Design review of a minibinder against archaeal RNA polymerase subunit H

The starting design was a 93-residue minibinder that laid two helices across DNA-directed RNA polymerase subunit H from Archaea. All structures and effects on binding described here were computed predictions, not measurements.

Target sequence: MADYNVLEHDHVPEHHLVEKKDEGRILKQYSVGKDQLPKIRKSDPCIKILEEILGADIEEGRLVRIVRTHSVSGVSVAYRVIVRG

Starting binder: SNIIKPLIEEALLEFYEWRQLKEKAEQLPENSKEYKELKELAEGQFERFVDSIQSVLDLMNVSPATRRRFRILLSGGEEYLEEFVRELLRRAQ

Folding the sequences together gives this model.
Amino acid sequence: MADYNVLEHDHVPEHHLVEKKDEGRILKQYSVGKDQLPKIRKSDPCIKILEEILGADIEEGRLVRIVRTHSVSGVSVAYRVIVRG
Amino acid sequence: SNIIKPLIEEALLEFYEWRQLKEKAEQLPENSKEYKELKELAEGQFERFVDSIQSVLDLMNVSPATRRRFRILLSGGEEYLEEFVRELLRRAQ
């Protein structure tokens, strides 16, 4: 069950840390380097929550997978690179 | 590039999420903890939206006029941001 925080679930997409071993495959899938992906700051509240859940600081440069489930469009997946700030 | 259309689509979703979070926050007492949490989440979604659009504008190498229009909409024309993004999506076909 994914629904344990009503505020996060309704209007905030799921955030998952991409394992280091999977990052290369994702970048190749889109034919991009990390510098071409959109960014997300470590200070973003969703990243702070993710760090709390993991019990660990997430190093800059890691990928985050953002997952949305929509009644019309189904499931969408996006990626952002965690940056300083 | 195969990333431009997905980036525009992501930005549109972030825009809608921002509006929903803002609207929900406005239904709460302004000094509540929940209000403050929703405001912070909304600001994060809007920041991501702006970052996504800026990446798109760079990748599409848009005109200075298009960049100026985006800045103007951010400063006071927020009701027109959705159509601006949809126009970018049409250009990226």
């Amino acid at each position: 069950m994914a629904d344990y925080n009503v505020l996060e679930h309704d209007h905030v997409p799921e955030h998952h840390l991409v394992e280091k071993k999977d990052e290369g495959r994702i970048l190749k899938q889109y034919s991009v380097g990390k510098d071409q992906l959109p960014k997300i700051r470590k200070s973003d509240p969703c990243i702070k929550i993710l760090e709390e859940i993991l019990g660990a600081d997430i190093e800059e440069g890691r990928l985050v997978r953002i997952v949305r489930t929509h009644s019309v469009s189904g499931v969408s997946v996006a990626y952002r690179v965690i940056v300083r700030g | 590039s195969n990333i431009i259309k997905p980036l525009i689509e992501e930005a549109l979703l972030e825009f809608y999420e921002w509006r929903q979070l803002k609207e929900k926050a406005e239904q709460l007492p302004e000094n509540s903890k929940e209000y403050k949490e929703l405001k912070e989440l909304a600001e994060g979604q809007f920041e991501r939206f702006v970052d996504s659009i800026q990446s798109v504008l760079d990748l599409m190498n848009v005109s200075p006029a298009t960049r100026r229009r985006f800045r103007i909409l951010l400063s006071g024309g927020e009701e027109y941001l959705e159509e601006f993004v949809r126009e970018l999506l049409r250009r990226a076909q």

On the binder's first helix, Glu10, Glu14 and Glu17 formed salt bridges to a basic patch made by target Arg68 and Arg80, while binder Leu7 rested on target Pro38. The second helix set Leu41 against target Val12 and Pro45, and gathered its Arg48, Asp51 and Ser52 around target Arg80. Each variant was made from, and compared with, the best design so far, called the current lead.

The first change, L41F, replaced the binder leucine lying against target Val12 and Pro45. For predicted binding it was beneficial, and the variant became the current lead. Phe41 kept both contacts and also reached target Cys46 and Ile49, so the ring probably filled this hydrophobic patch more completely.

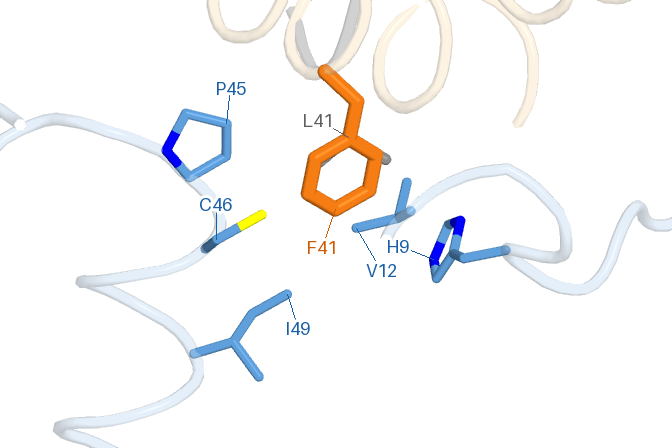
L41F beside target Val12, Pro45, Cys46 and Ile49, with the old side chain gray, the new one orange and target residues blue. These views use one predicted model apiece and draw its polar contacts as dashes; the text follows the consensus of the predictions, so the two can differ.

E17Q/E40W altered two binder glutamates: Glu17 touched target Pro13 and paired with Arg68, and Glu40 touched target Pro45 and paired with Lys48. Binding would probably be severely compromised by these changes, so the lead stood. Gln17 hydrogen-bonded to the backbone of target His11, and Trp40 lay against target Pro45 and Lys48. Both salt bridges were gone, and either loss could have mattered.

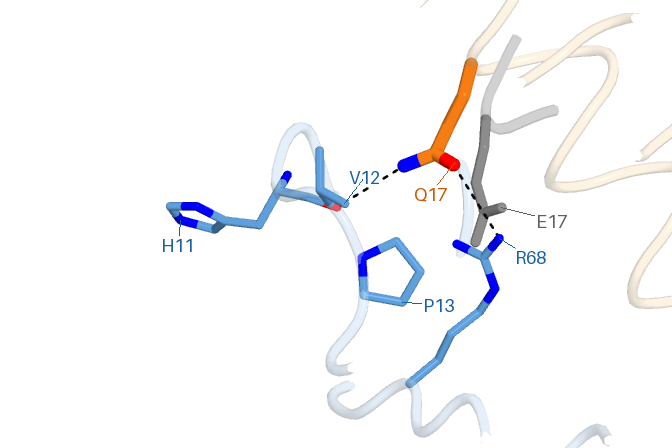
E17Q with target His11, Pro13 and Arg68.

L7F/R48N changed binder Leu7, on target Pro38, and binder Arg48, which contacted target His15, Ile40 and Arg80 and paired with Asp44. The computed verdict was favorable, and both changes were carried forward. Phe7 added target Leu37, while Asn48 hydrogen-bonded to target Asp44 and kept the backbone bond to Arg80. Broader hydrophobic contact or removal of a positive charge beside target Arg80 could explain the gain, but neither change was tested alone.

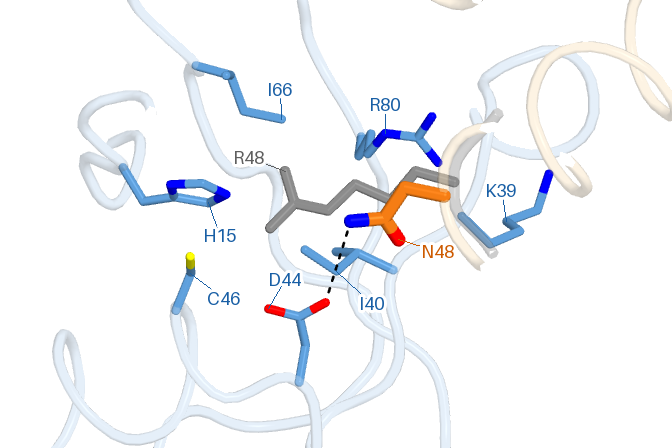
R48N among target His15, Ile40, Asp44 and Arg80.

Q45F replaced a binder glutamine that only grazed target Pro13 and Arg68. With it in place, predicted affinity held, and the lead was unchanged. Phe45 settled against target Val12 and Pro13, but binder Asn48 lost its hydrogen bond to target Asp44, perhaps offsetting the added contact.

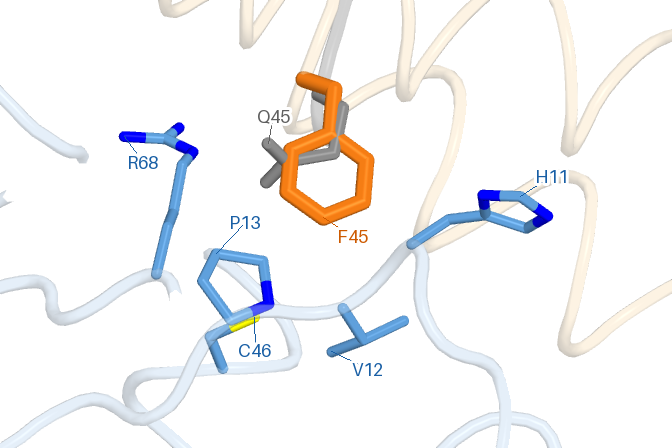
Q45F near target Val12, Pro13 and Arg68.

F41E/D51K changed binder Phe41, in the hydrophobic patch, and binder Asp51, which bonded to the backbone of target Lys39 and paired with Arg80. The prediction placed it far below the current lead, with no reliable binding arrangement. A carboxylate in a nonpolar patch and a lysine near target Arg80 were both plausible causes.

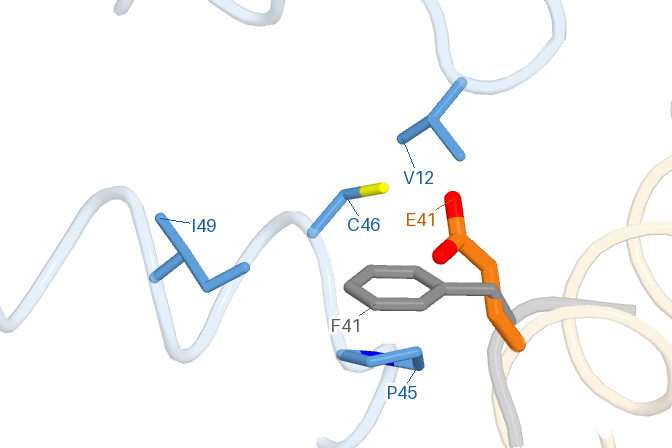
F41E laid onto the earlier design's pose, with target Val12, Pro45, Cys46 and Ile49.

S52D replaced the binder serine hydrogen-bonded to target Arg80. It rendered the binder much weaker in the model. Asp52 formed a salt bridge with that arginine and touched target Pro38, but binder Asp51 lost its hold on target Lys39 and paired with Arg41. Adjacent carboxylates may have disturbed the local hydrogen bonding by more than the new salt bridges repaid.

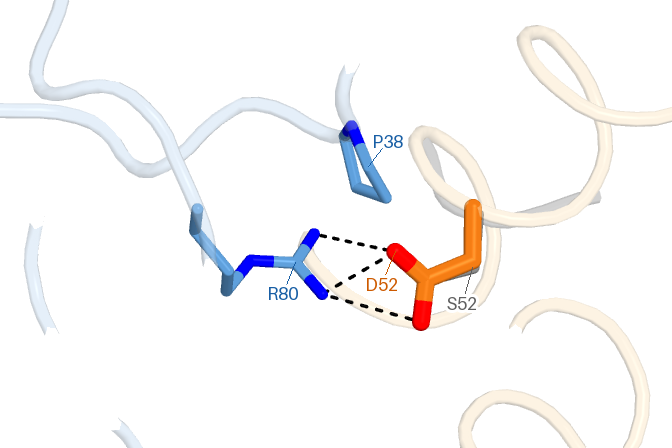
S52D with target Pro38 and Arg80.

E17L/F49L changed binder Glu17, which lay along target His11 and Pro13 and paired with Arg68, and binder Phe49, which brushed target Arg80. As far as predicted binding went, the pair was strongly detrimental. Leu17 met target His9 and Val12 instead, Leu49 made no lasting contact, and binder Gln20 and Leu21 left target His11. The missing salt bridge was a likely cause, though this variant could not separate the two changes.

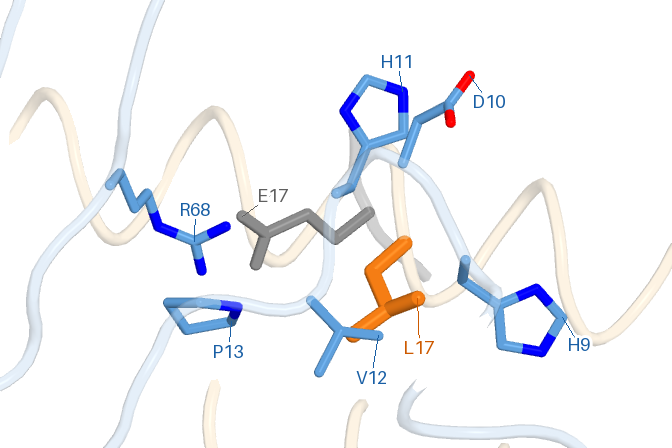
E17L with target His9, His11, Val12 and Arg68.

Q20M replaced the binder glutamine resting on target His11. Binding would probably be about the same with this change, and it was not kept. Met20 touched the same histidine, suggesting that the contact did not depend on an amide.

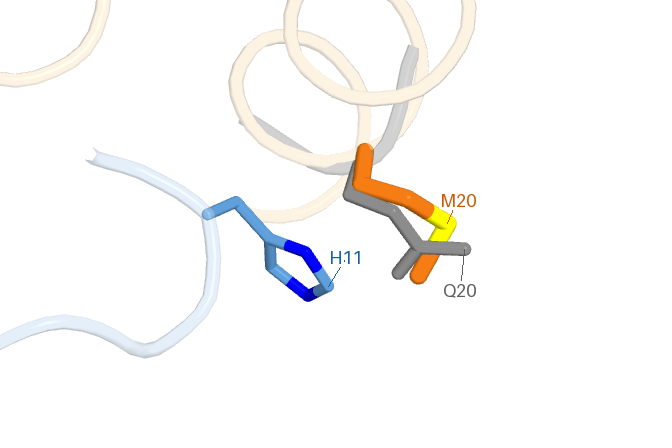
Q20M beside target His11.

E17L was then made alone, again replacing the binder's partner for target Arg68. The computed verdict was a large loss, and the binder could not be placed with confidence. This change therefore did harm without F49L, probably because leucine cannot pair with arginine's charge.

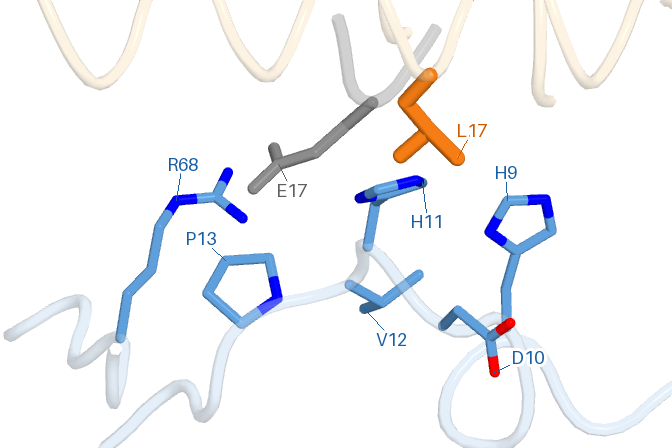
E17L with target His11, Pro13 and Arg68.

E10D/K24I changed binder Glu10, which paired with target Arg68 and touched Ala78, and binder Lys24, which leaned on target His9. With both in place, predicted affinity fell. Asp10 kept target Ala78 but lost the salt bridge, and Ile24 only skimmed target His11. The shorter acid probably could not reach the arginine, although K24I may have shared the blame.

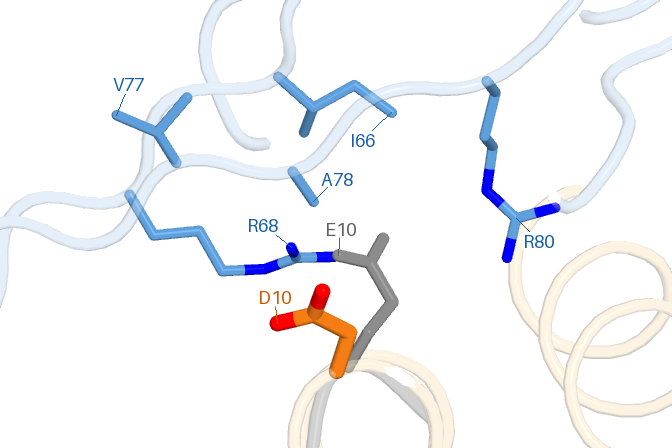
E10D with target Arg68, Ala78 and Arg80.

L13N/E34Q changed binder Leu13, against target Arg68 and His70, and binder Glu34, which had no consistent partner. The prediction put it level with the current lead, which was retained. Asn13 touched target Arg68, Ser71 and Val72 and bonded to the Val72 backbone, while Gln34 hardly reached the target. The new contacts may simply have balanced those lost, including that of binder Glu40 with target Pro45.

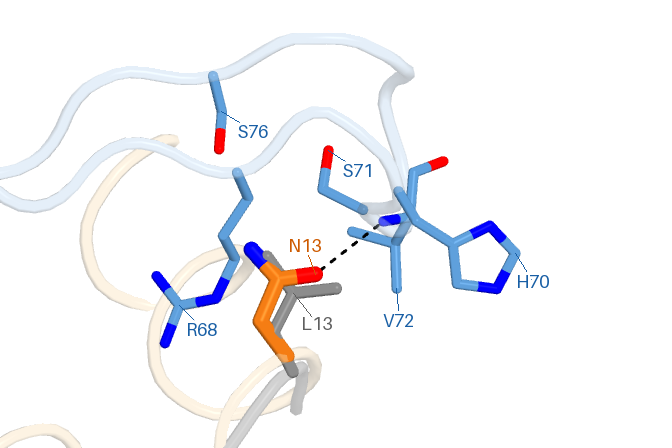
L13N with target Arg68, His70, Ser71 and Val72.

L13F/S52Y put aromatic rings in place of binder Leu13, on target Arg68 and His70, and binder Ser52, bonded to target Arg80. It left the binder far less potent in the model. The binder docked differently, with Phe13 on target Lys39 and Arg41 and Tyr52 on target Asp44 and Cys46. One or both rings may have been too bulky for the original arrangement.

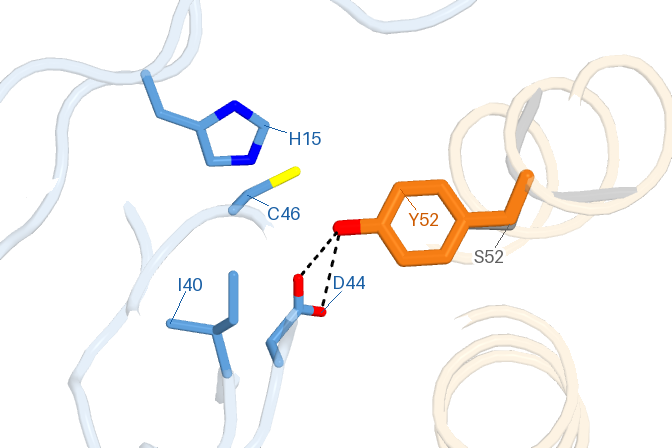
S52Y with target His15, Ile40, Asp44 and Cys46, the old binder laid onto the new pose.

E17D shortened the binder glutamate that spanned target His11, Pro13 and Arg68. For predicted binding this was highly detrimental. Asp17 still paired with target Arg68 and touched His11, but it lost Pro13, and binder Glu40 came away from target Pro45. Charge alone seemed insufficient: glutamate's extra methylene probably allowed the salt bridge at a spacing that suited the surrounding contacts.

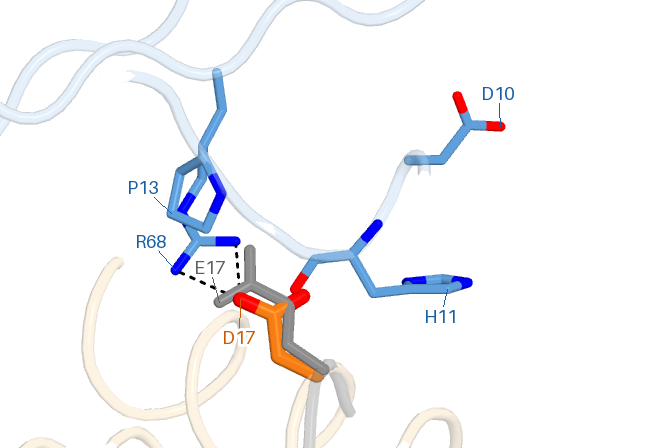
E17D with target His11, Pro13 and Arg68.

S1N/E34R changed two binder residues without stable target contacts. Binding would be expected to stay much the same, and neither change was kept. Asn1 remained free, while Arg34 formed a salt bridge with target Asp10, perhaps too exposed to water to add much.

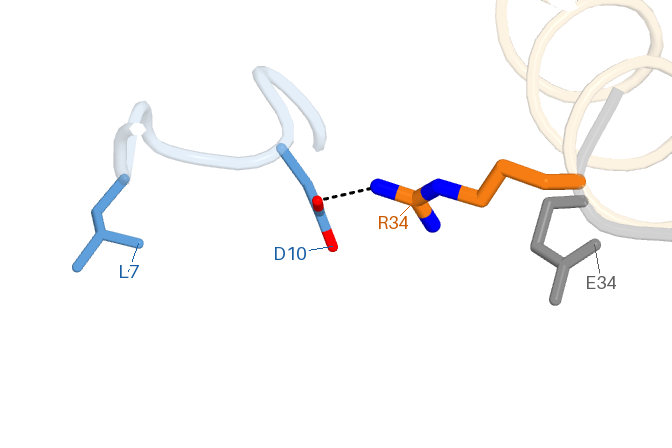
E34R near target Leu7 and Asp10.

D51S replaced the binder aspartate that held the backbone of target Lys39 and paired with Arg80. It was computed to be beneficial, and the variant became the current lead. Ser51 gave up the salt bridge but kept the backbone bond, and binder Ser55 gained one to target Leu37. The smaller, neutral side chain may have let the helix sit more comfortably along this stretch of target backbone.

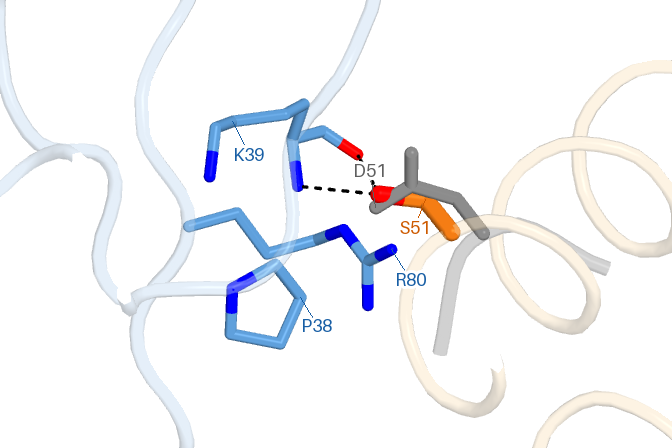
D51S with target Pro38, Lys39 and Arg80.

E17W/Q20H changed binder Glu17, still paired with target Arg68, and binder Gln20, on target His11. When these went in, predicted affinity dropped sharply. The binder shifted: Trp17 lay on target Val12 and Pro13, His20 scarcely met target Tyr4, and binder Leu21 and Phe41 both lost target Val12. This was consistent with a need for glutamate at position 17, although Q20H was not isolated.

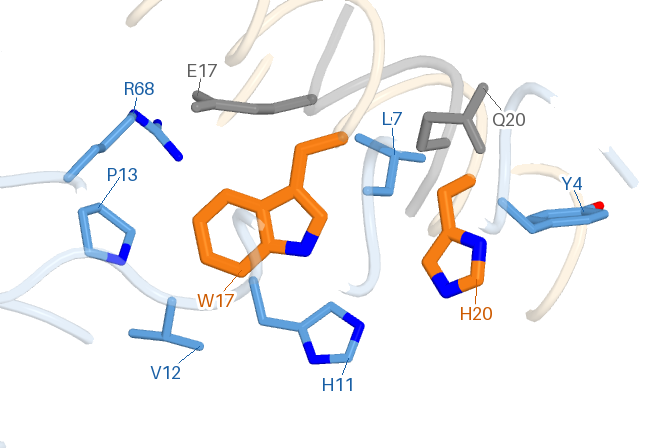
E17W and Q20H with target Tyr4, His11, Val12, Pro13 and Arg68.

E34R alone reversed the charge of binder Glu34, which still lacked a regular partner. The prediction placed it alongside the current lead, and it was not adopted. This time Arg34 only brushed target His9, suggesting that its earlier salt bridge was incidental.

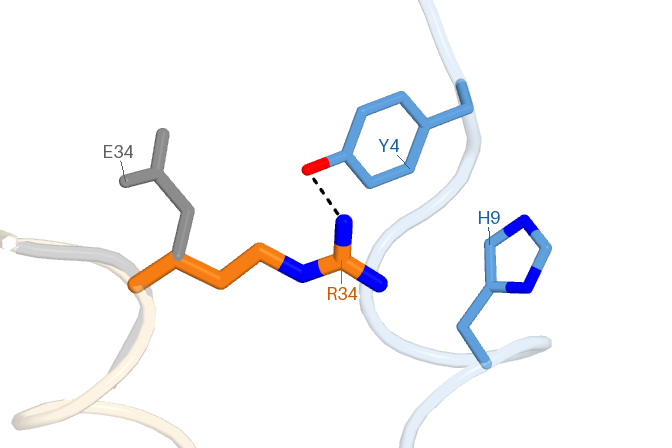
E34R near target Tyr4 and His9.

The best design overall was L7F/L41F/R48N/D51S. It was predicted to bind far better than the starting design, with a confidently modelled interface.

Final binder: SNIIKPFIEEALLEFYEWRQLKEKAEQLPENSKEYKELKEFAEGQFENFVSSIQSVLDLMNVSPATRRRFRILLSGGEEYLEEFVRELLRRAQ

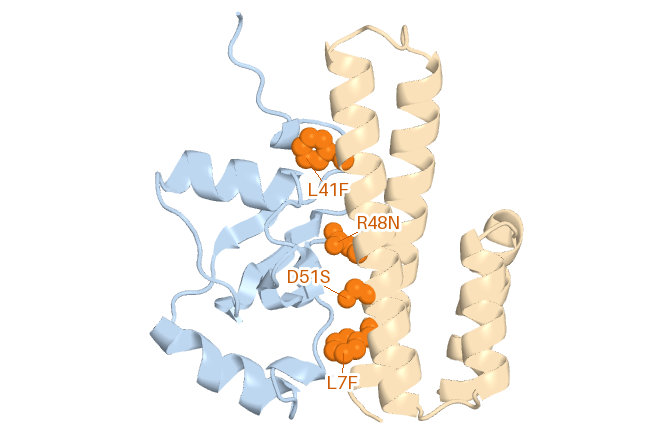
The final complex, with the target pale blue, the binder pale orange and the side chains that differ from the start as orange spheres.

Against this target, the predictions favored hydrophobic anchors on either side of a polar center. Binder position 41 preferred phenylalanine to leucine, finally covering target Val6, Val12, Pro45, Cys46 and Ile49. Phenylalanine at binder position 7, over target Leu37 and Pro38, was favored together with a neutral asparagine at position 48. In the center, binder Glu10 and Glu17 paired with target Arg68, and binder Glu14 with target Arg80. Glu17 was the clearest preference, since every variant replacing it fared far worse, even with aspartate. Small hydrogen-bonding serines suited binder positions 51 and 52, facing the target's Lys39 backbone and Arg80.

The changes tried at binder positions 1, 34 and 45 offered no predicted gain, nor did Asn13 or Met20. The predictions argued against replacing Glu17 or putting aspartate at position 52. On the weaker evidence of paired changes, they also discouraged shortening Glu10, charging position 41, and placing lysine at 51 or a large ring at 52.